# Editing a nanobody against an alphaproteobacterial DUF2007 protein

The target was a DUF2007 domain-containing protein from Alphaproteobacteria, possibly one domain of a longer chain. The site combined a helix near its N-terminus, neighbouring loops and the charged C-terminal end.

Target sequence: MKEVLRTNDPVKLSYAQSLLRDADIEPIVLDQGMSSMYGGGLPMIRARIMVIDEDAWRAGELLAELREDEA

Starting nanobody: QVQLQESGGGLVQAGGSLRLSCAAAGRLDSNYVVGWFRQAPGKEREFVGTMNWRNGRTYYADSVKGRFIISRDNAKNTVYLQMNSLKPEDTAVYYCAALDLRSRRREDSSYWGQGTQVTVSS

In silico complex, binder last:
């Protein structure tokens, strides 16, 4: 499996999944419950959208505009 | 800088309909996705649906497909959620949110409304 998006923005996360499913690419979301505003004050763990290796290229192209800057 | 305000919530009997409005202060342009989310008591916030502002394309959660319709009025800078065939499990606070697709920040960069309560009675 490969990571195609990492975000803690709930709108972006939901929209990305919608784009993938519309293209018949099944997303698997990891770490969605790990993002917290309370426990450290920082969203250090962002949710990750994973796809199977065979879908990674298409998924990456579909989600290209949603990518976030590296810290 | 978009400020969002939901309205139109209330009490309705099962099988009924409601239309929620989300008015934006600040013009939404072709770079935004607008979405509806809801949170029922004791549950996590869940996705309801989104609309891409550029092309009007919509996506819905399976639980509301065929019953809820997202629409917009560009002149009023307003997004609507038409909720039909309402069920008690649709009871929740409904939020609208807007994402600027050009934002590349690692933080939550969406703008959120304060929410409006929808209660569906048996």
């Amino acid at each position: 499996m490969k990571e195609v998006l990492r975000t803690n923005d709930p709108v972006k996360l939901s929209y990305a999944q919608s784009l993938l499913r519309d293209a018949d690419i099944e997303p698997i979301v990891l770490d969605q419950g790990m993002s917290s505003m309370y426990g450290g004050g920082l969203p250090m763990i962002r949710a990750r959208i994973m796809v199977i290796d065979e879908d990674a290229w298409r998924a990456g192209e579909l989600l290209a505009e949603l990518r976030e800057d590296e810290a | 800088q978009v400020q969002l305000q939901e309205s139109g919530g209330g009490l309705v009997q099962a099988g009924g309909s409601l239309r929620l409005s989300c008015a934006a202060a600040g013009r939404l342009d072709s770079n935004y996705v607008v979405g509806w989310f809801r949170q029922a008591p004791g549950k996590e916030r869940e996705f309801v649906g989104t609309m891409n502002w550029r092309n009007g394309r919509t996506y819905y959660a399976d639980s509301v497909k065929g019953r809820f319709i997202i629409s917009r009025d560009n002149a009023k800078n307003t997004v609507y959620l038409q909720m039909n065939s309402l069920k008690p499990e649709d009871t929740a606070v409904y939020y609208c949110a807007a994402l600027d697709l050009r934002s590349r920040r690692r933080e939550d960069s969406s703008y959120w409304g304060q929410g409006t309560q929808v209660t569906v009675s048996s």

All structures and outcomes here were computed predictions, and none was measured at the bench. Residues are numbered sequentially along each chain, without an antibody numbering scheme. Each mutant was made from, and compared with, the best design so far.

## V33F + R106E + S109H

V33F + R106E + S109H was expected to reduce affinity sharply. In CDR1, F33 reached beyond target Y15 to L19 and L66, and the pose shifted. In CDR3, E106 lost the arginine's contacts with target R46 and the C-terminal tail, while H109 lost both hydrogen bonds to target D9. The mutant did not separate these effects.

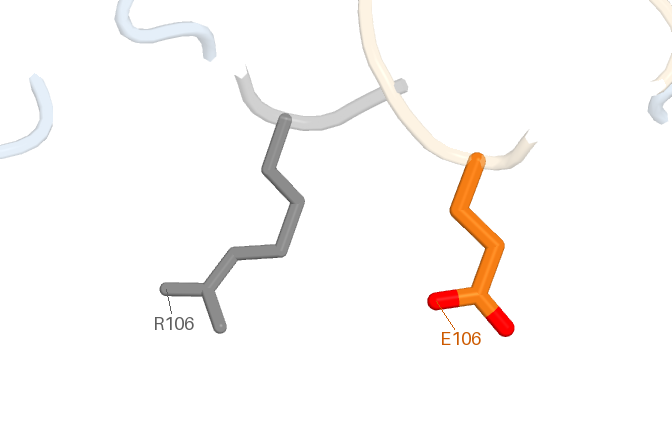
R106E with the old binder laid onto the new pose, in the close-up colours of gray for old side chains, orange for new and blue for target residues (none near enough here). Dashes in these pictures mark polar contacts in a single prediction; the discussion ignores those that don't recur across predictions.

## L99Y + S103E

The CDR3 pair L99Y + S103E was predicted to reduce affinity. Y99 still lay against target V11 and K12, and added contact with D9 and a hydrogen bond to K12. However, E103 lost a marginal contact with target K12, and binder R104 lost its backbone hydrogen bond with target D69. A looser hold on the tail may have outweighed the gains.

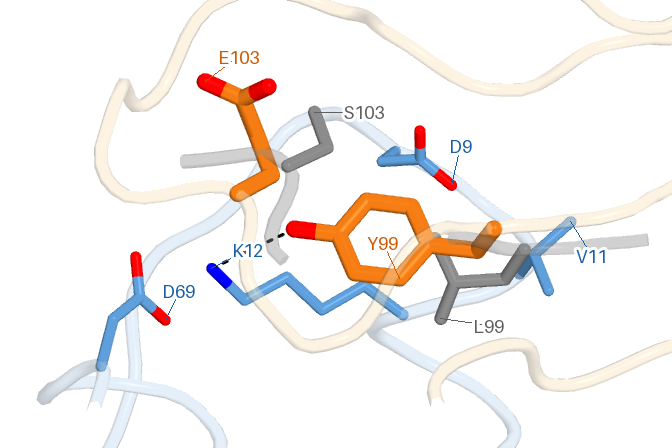
L99Y + S103E beside target D9, V11, K12 and D69.

## S110P

Reduced affinity was also expected for S110P. This CDR3 serine had hydrogen-bonded to target D9 through both backbone and side chain. Proline, with neither an amide hydrogen nor a hydroxyl, merely rested against target D9 and V11, which probably explained the cost.

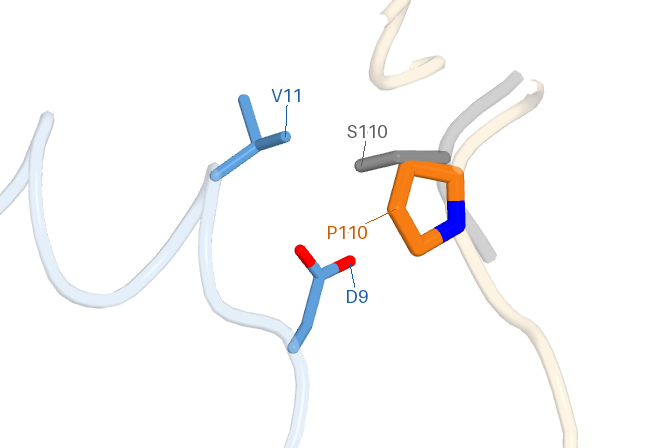
S110P beside target D9 and V11.

## L101V + R104F

L101V + R104F brought a large drop in predicted affinity, and the binder could not be placed reliably. In CDR3, L101 had touched target Y15, while R104 had bonded to the R67 backbone and formed a salt bridge with D69. Valine's shorter reach and phenylalanine's lack of charge were both plausible causes.

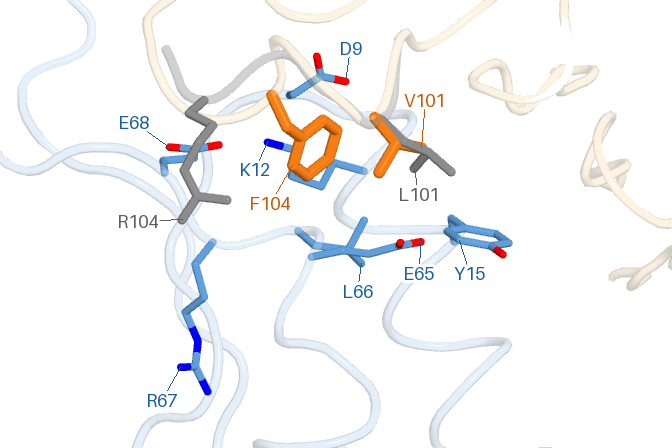
L101V + R104F laid onto the earlier pose, near target K12, Y15 and E65 to E68.

## N52I + Y59T

In CDR2, N52I + Y59T was expected to reduce affinity greatly. I52 touched target Y15 but could not keep the asparagine's hydrogen bond. Y59 had stretched along the target helix over Y15, S18, L19 and D22, whereas the small threonine reached only S18.

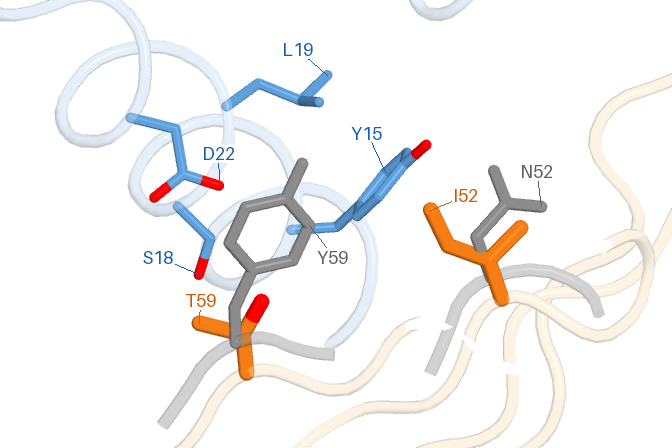
N52I + Y59T facing target Y15, S18, L19 and D22.

## S110R

With S110R, predicted affinity fell steeply, and no dependable binding mode emerged. The serine had fitted against target D9 and V11. Arginine could in principle pair with an aspartate, so the result suggested that size and hydrogen-bond geometry mattered more here than charge.

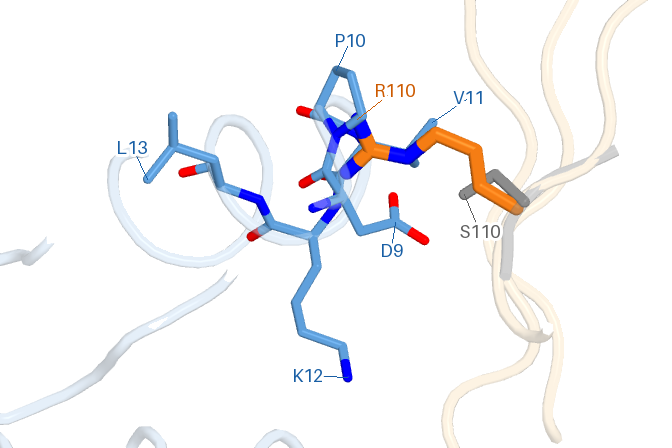
S110R laid onto the earlier pose, beside target D9 to L13.

## S109R

S109R was expected to enhance affinity and became the best design so far. The arginine only grazed target N8 and D9, giving up the serine's hydrogen bonds, so its own contacts did not explain the gain. The benefit may have been indirect: binder S103 gained a backbone hydrogen bond to target K12, R106 a salt bridge with target E70, and N52 packing against target Y15.

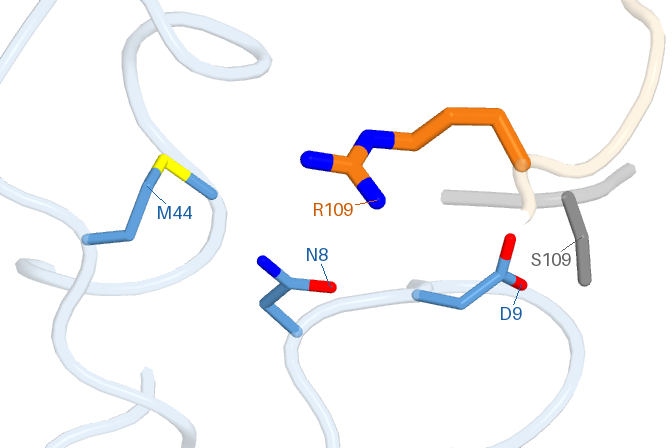
S109R near target N8, D9 and M44.

## V33F

On its own, V33F was predicted to reduce affinity heavily, and the binder's placement became uncertain. Valine had sat against target Y15. Both mutants carrying F33 fared badly, suggesting that the larger ring did not fit without displacing the binder.

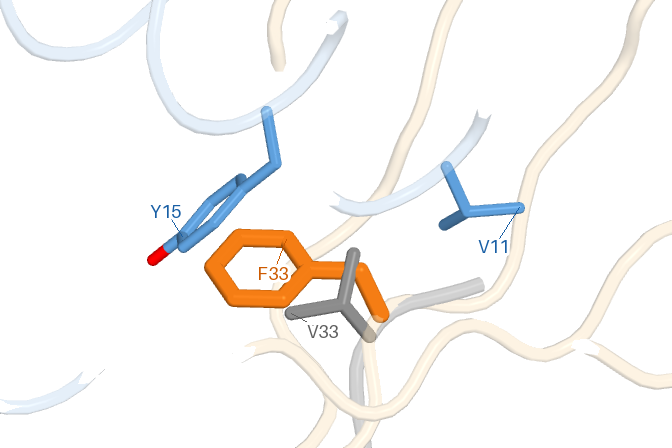
V33F laid onto the earlier pose, beside target V11 and Y15.

## N52F

A large loss of affinity was expected from N52F, which yielded no trustworthy pose. Asparagine had both hydrogen-bonded to target Y15 and nestled against it. Phenylalanine, like the earlier isoleucine, lacked a polar group, pointing to a preference for a compact hydrogen-bonding residue.

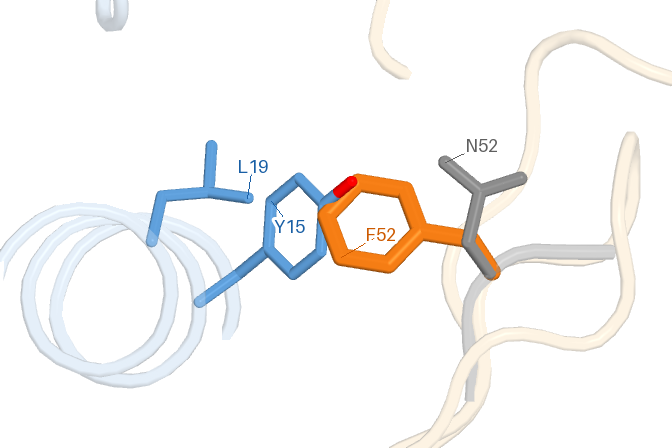
N52F laid onto the earlier pose, beside target Y15 and L19.

## W53L + R104K

W53L + R104K was predicted to enhance affinity, and both edits were carried forward. Where R104 had simply rested against target E65, lysine hydrogen-bonded to its backbone, while keeping the backbone pairing with target D69. Position 53 in CDR2 made no lasting contact before or after, although an indirect contribution could not be excluded.

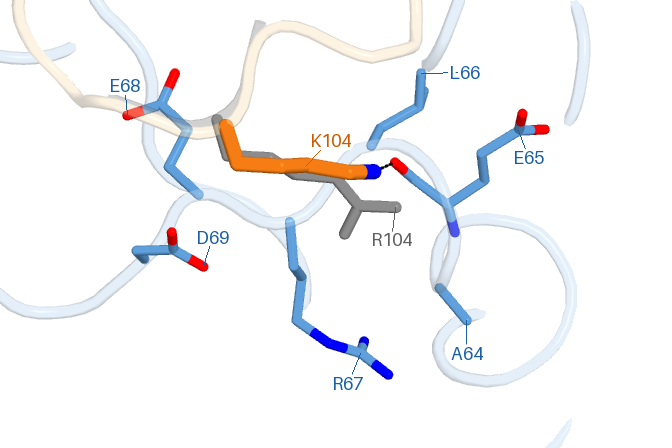
R104K alongside target A64 to D69.

## R57H + Y59L + L99T

Affinity was expected to fall markedly with R57H + Y59L + L99T. Histidine gave up the R57 salt bridge to target D22, although L59 touched the same helix residues as the tyrosine. T99 hydrogen-bonded to target D9 but left K12, and binder S110 lost its backbone bond to D9. Weaker anchoring at both ends of the helix was a possible explanation.

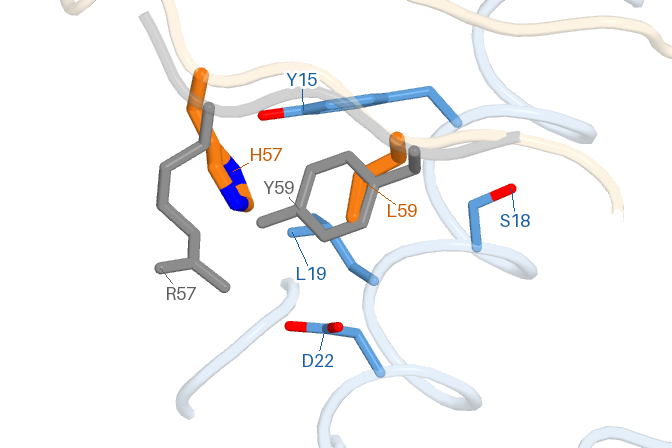
R57H + Y59L facing target Y15, S18, L19 and D22.

## R57S + Y59R + R106S

R57S + Y59R + R106S lowered predicted affinity. The salt bridge to target D22 passed from binder position 57 to 59, but positions 59 and 52 both stopped packing against target Y15. S106 removed a positive charge close to target R46. That relief and the relocated bridge apparently did not make up for the losses.

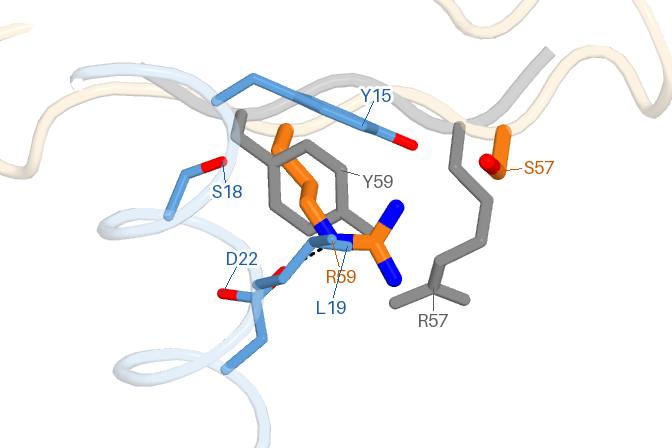
R57S + Y59R facing target Y15, S18, L19 and D22.

## S103D + E107G + D108I

Enhanced affinity was expected for S103D + E107G + D108I, which became the best design so far. Binder D108 had only skimmed the like-charged target D9, whereas isoleucine settled against target P10 and G40. D103 and G107 made only glancing contacts, and binder R109 gained a backbone hydrogen bond to target D9. The new nonpolar packing and a more flexible CDR3 may both have helped, but no edit was tested alone.

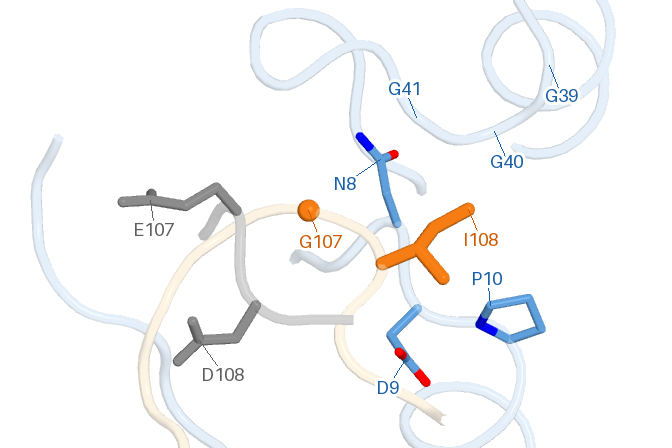
E107G + D108I with the old binder laid onto the new pose, near target N8 to P10 and G39 to G41.

## L99D + G107A

L99D + G107A was expected to reduce affinity severely, and the complex could not be modelled with confidence. L99 had covered target D9, V11 and K12, so aspartate would have replaced nonpolar packing with a negative charge near D9. A107 may also have restricted the loop.

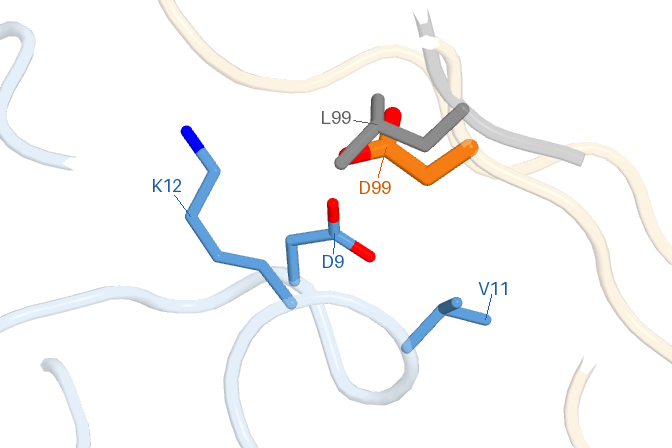
L99D beside target D9, V11 and K12.

## R105V + G107D + S110F

Predicted affinity was far lower for R105V + G107D + S110F, with no reliable pose to inspect. Binder R105 and G107 had only brushed the target, whereas S110 had hydrogen-bonded to target D9. A poor fit for bulky F110 would agree with S110R, though D107 also restored an acid near target D9 and E68.

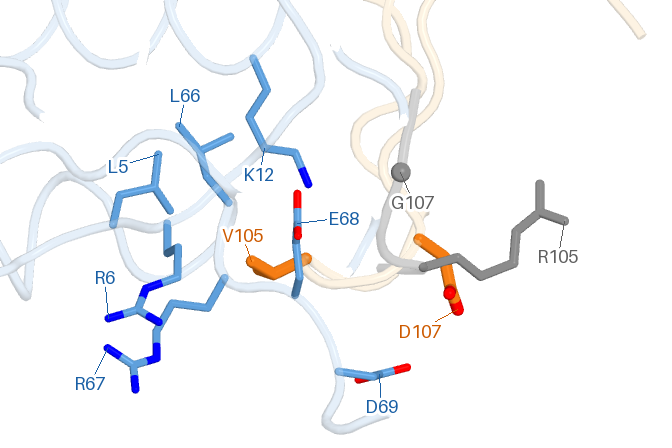
R105V + G107D laid onto the earlier pose, near target R6, K12 and L66 to D69.

## R57Y + L99R + R105Q

R57Y + L99R + R105Q was predicted to reduce affinity strongly, and its binding geometry was unresolved. Tyrosine could not have kept the salt bridge to target D22, and R99 would have brought a positive charge beside target V11 and K12. Either seemed a likelier cause than Q105, at the edge of the interface.

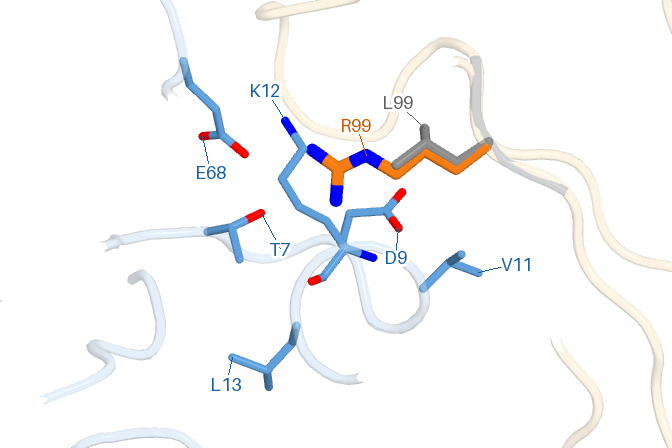
L99R laid onto the earlier pose, near target D9, V11, K12 and E68.

## R105S

R105S was expected to leave affinity essentially unchanged and was not kept. Arginine had lightly touched target E68, and serine was similarly peripheral to target K12 and E68. Binder I108 gained contact with target N8, without evident benefit.

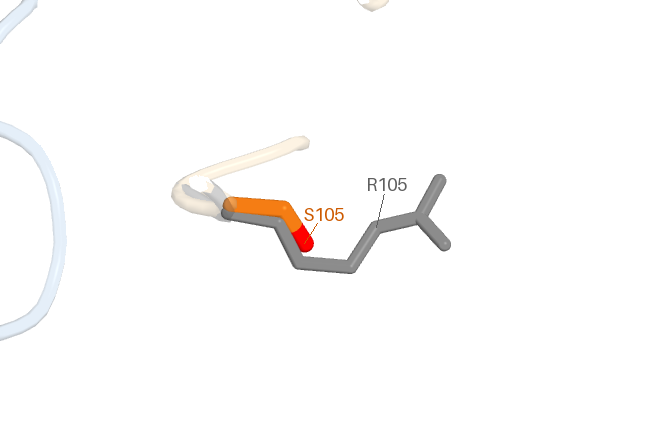
R105S, with no target residue near enough to be drawn.

## The final design and what the predictions favored

The best design overall carried W53L + S103D + R104K + E107G + D108I + S109R. Its interface was confidently modelled, and its predicted affinity was far higher than that of the starting nanobody.

Final sequence: QVQLQESGGGLVQAGGSLRLSCAAAGRLDSNYVVGWFRQAPGKEREFVGTMNLRNGRTYYADSVKGRFIISRDNAKNTVYLQMNSLKPEDTAVYYCAALDLRDKRRGIRSYWGQGTQVTVSS

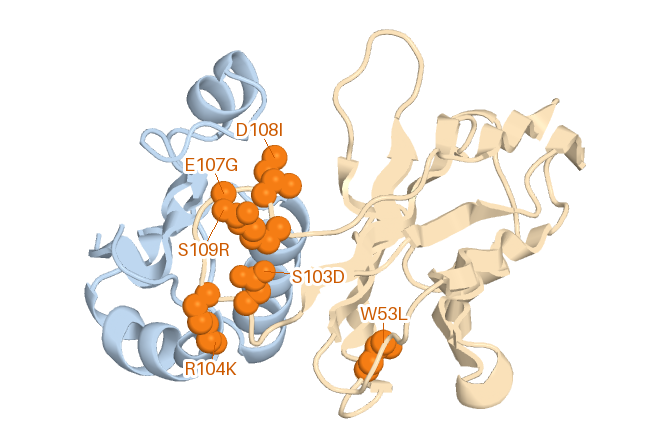
The final complex, with the target in pale blue, the binder in pale orange and side chains that differ from the start as orange spheres.

Along the target helix, the predictions favored compact V33 and hydrogen-bonding N52 against target Y15, a broad aromatic at binder position 59, and positive R57 opposite target D22. Framework F37, F47 and W112, never edited, covered target P10, V11 and S14.

In CDR3, they favored small, polar S110 at target D9, nonpolar L99 over target V11 and K12, and nonpolar I108 against target P10 and G40. K104 and R106 held the target's C-terminal end, and arginine was preferred to serine at 109. The evidence for positions 57, 59, 99, 104, 106 and 108 came only from combined edits and was less certain.

The clearest things to avoid were bulky side chains at binder positions 33, 52 and 110, and proline at 110. Every mutant that replaced R57, Y59 or L99 also had lower predicted affinity, whereas peripheral position 105 tolerated serine.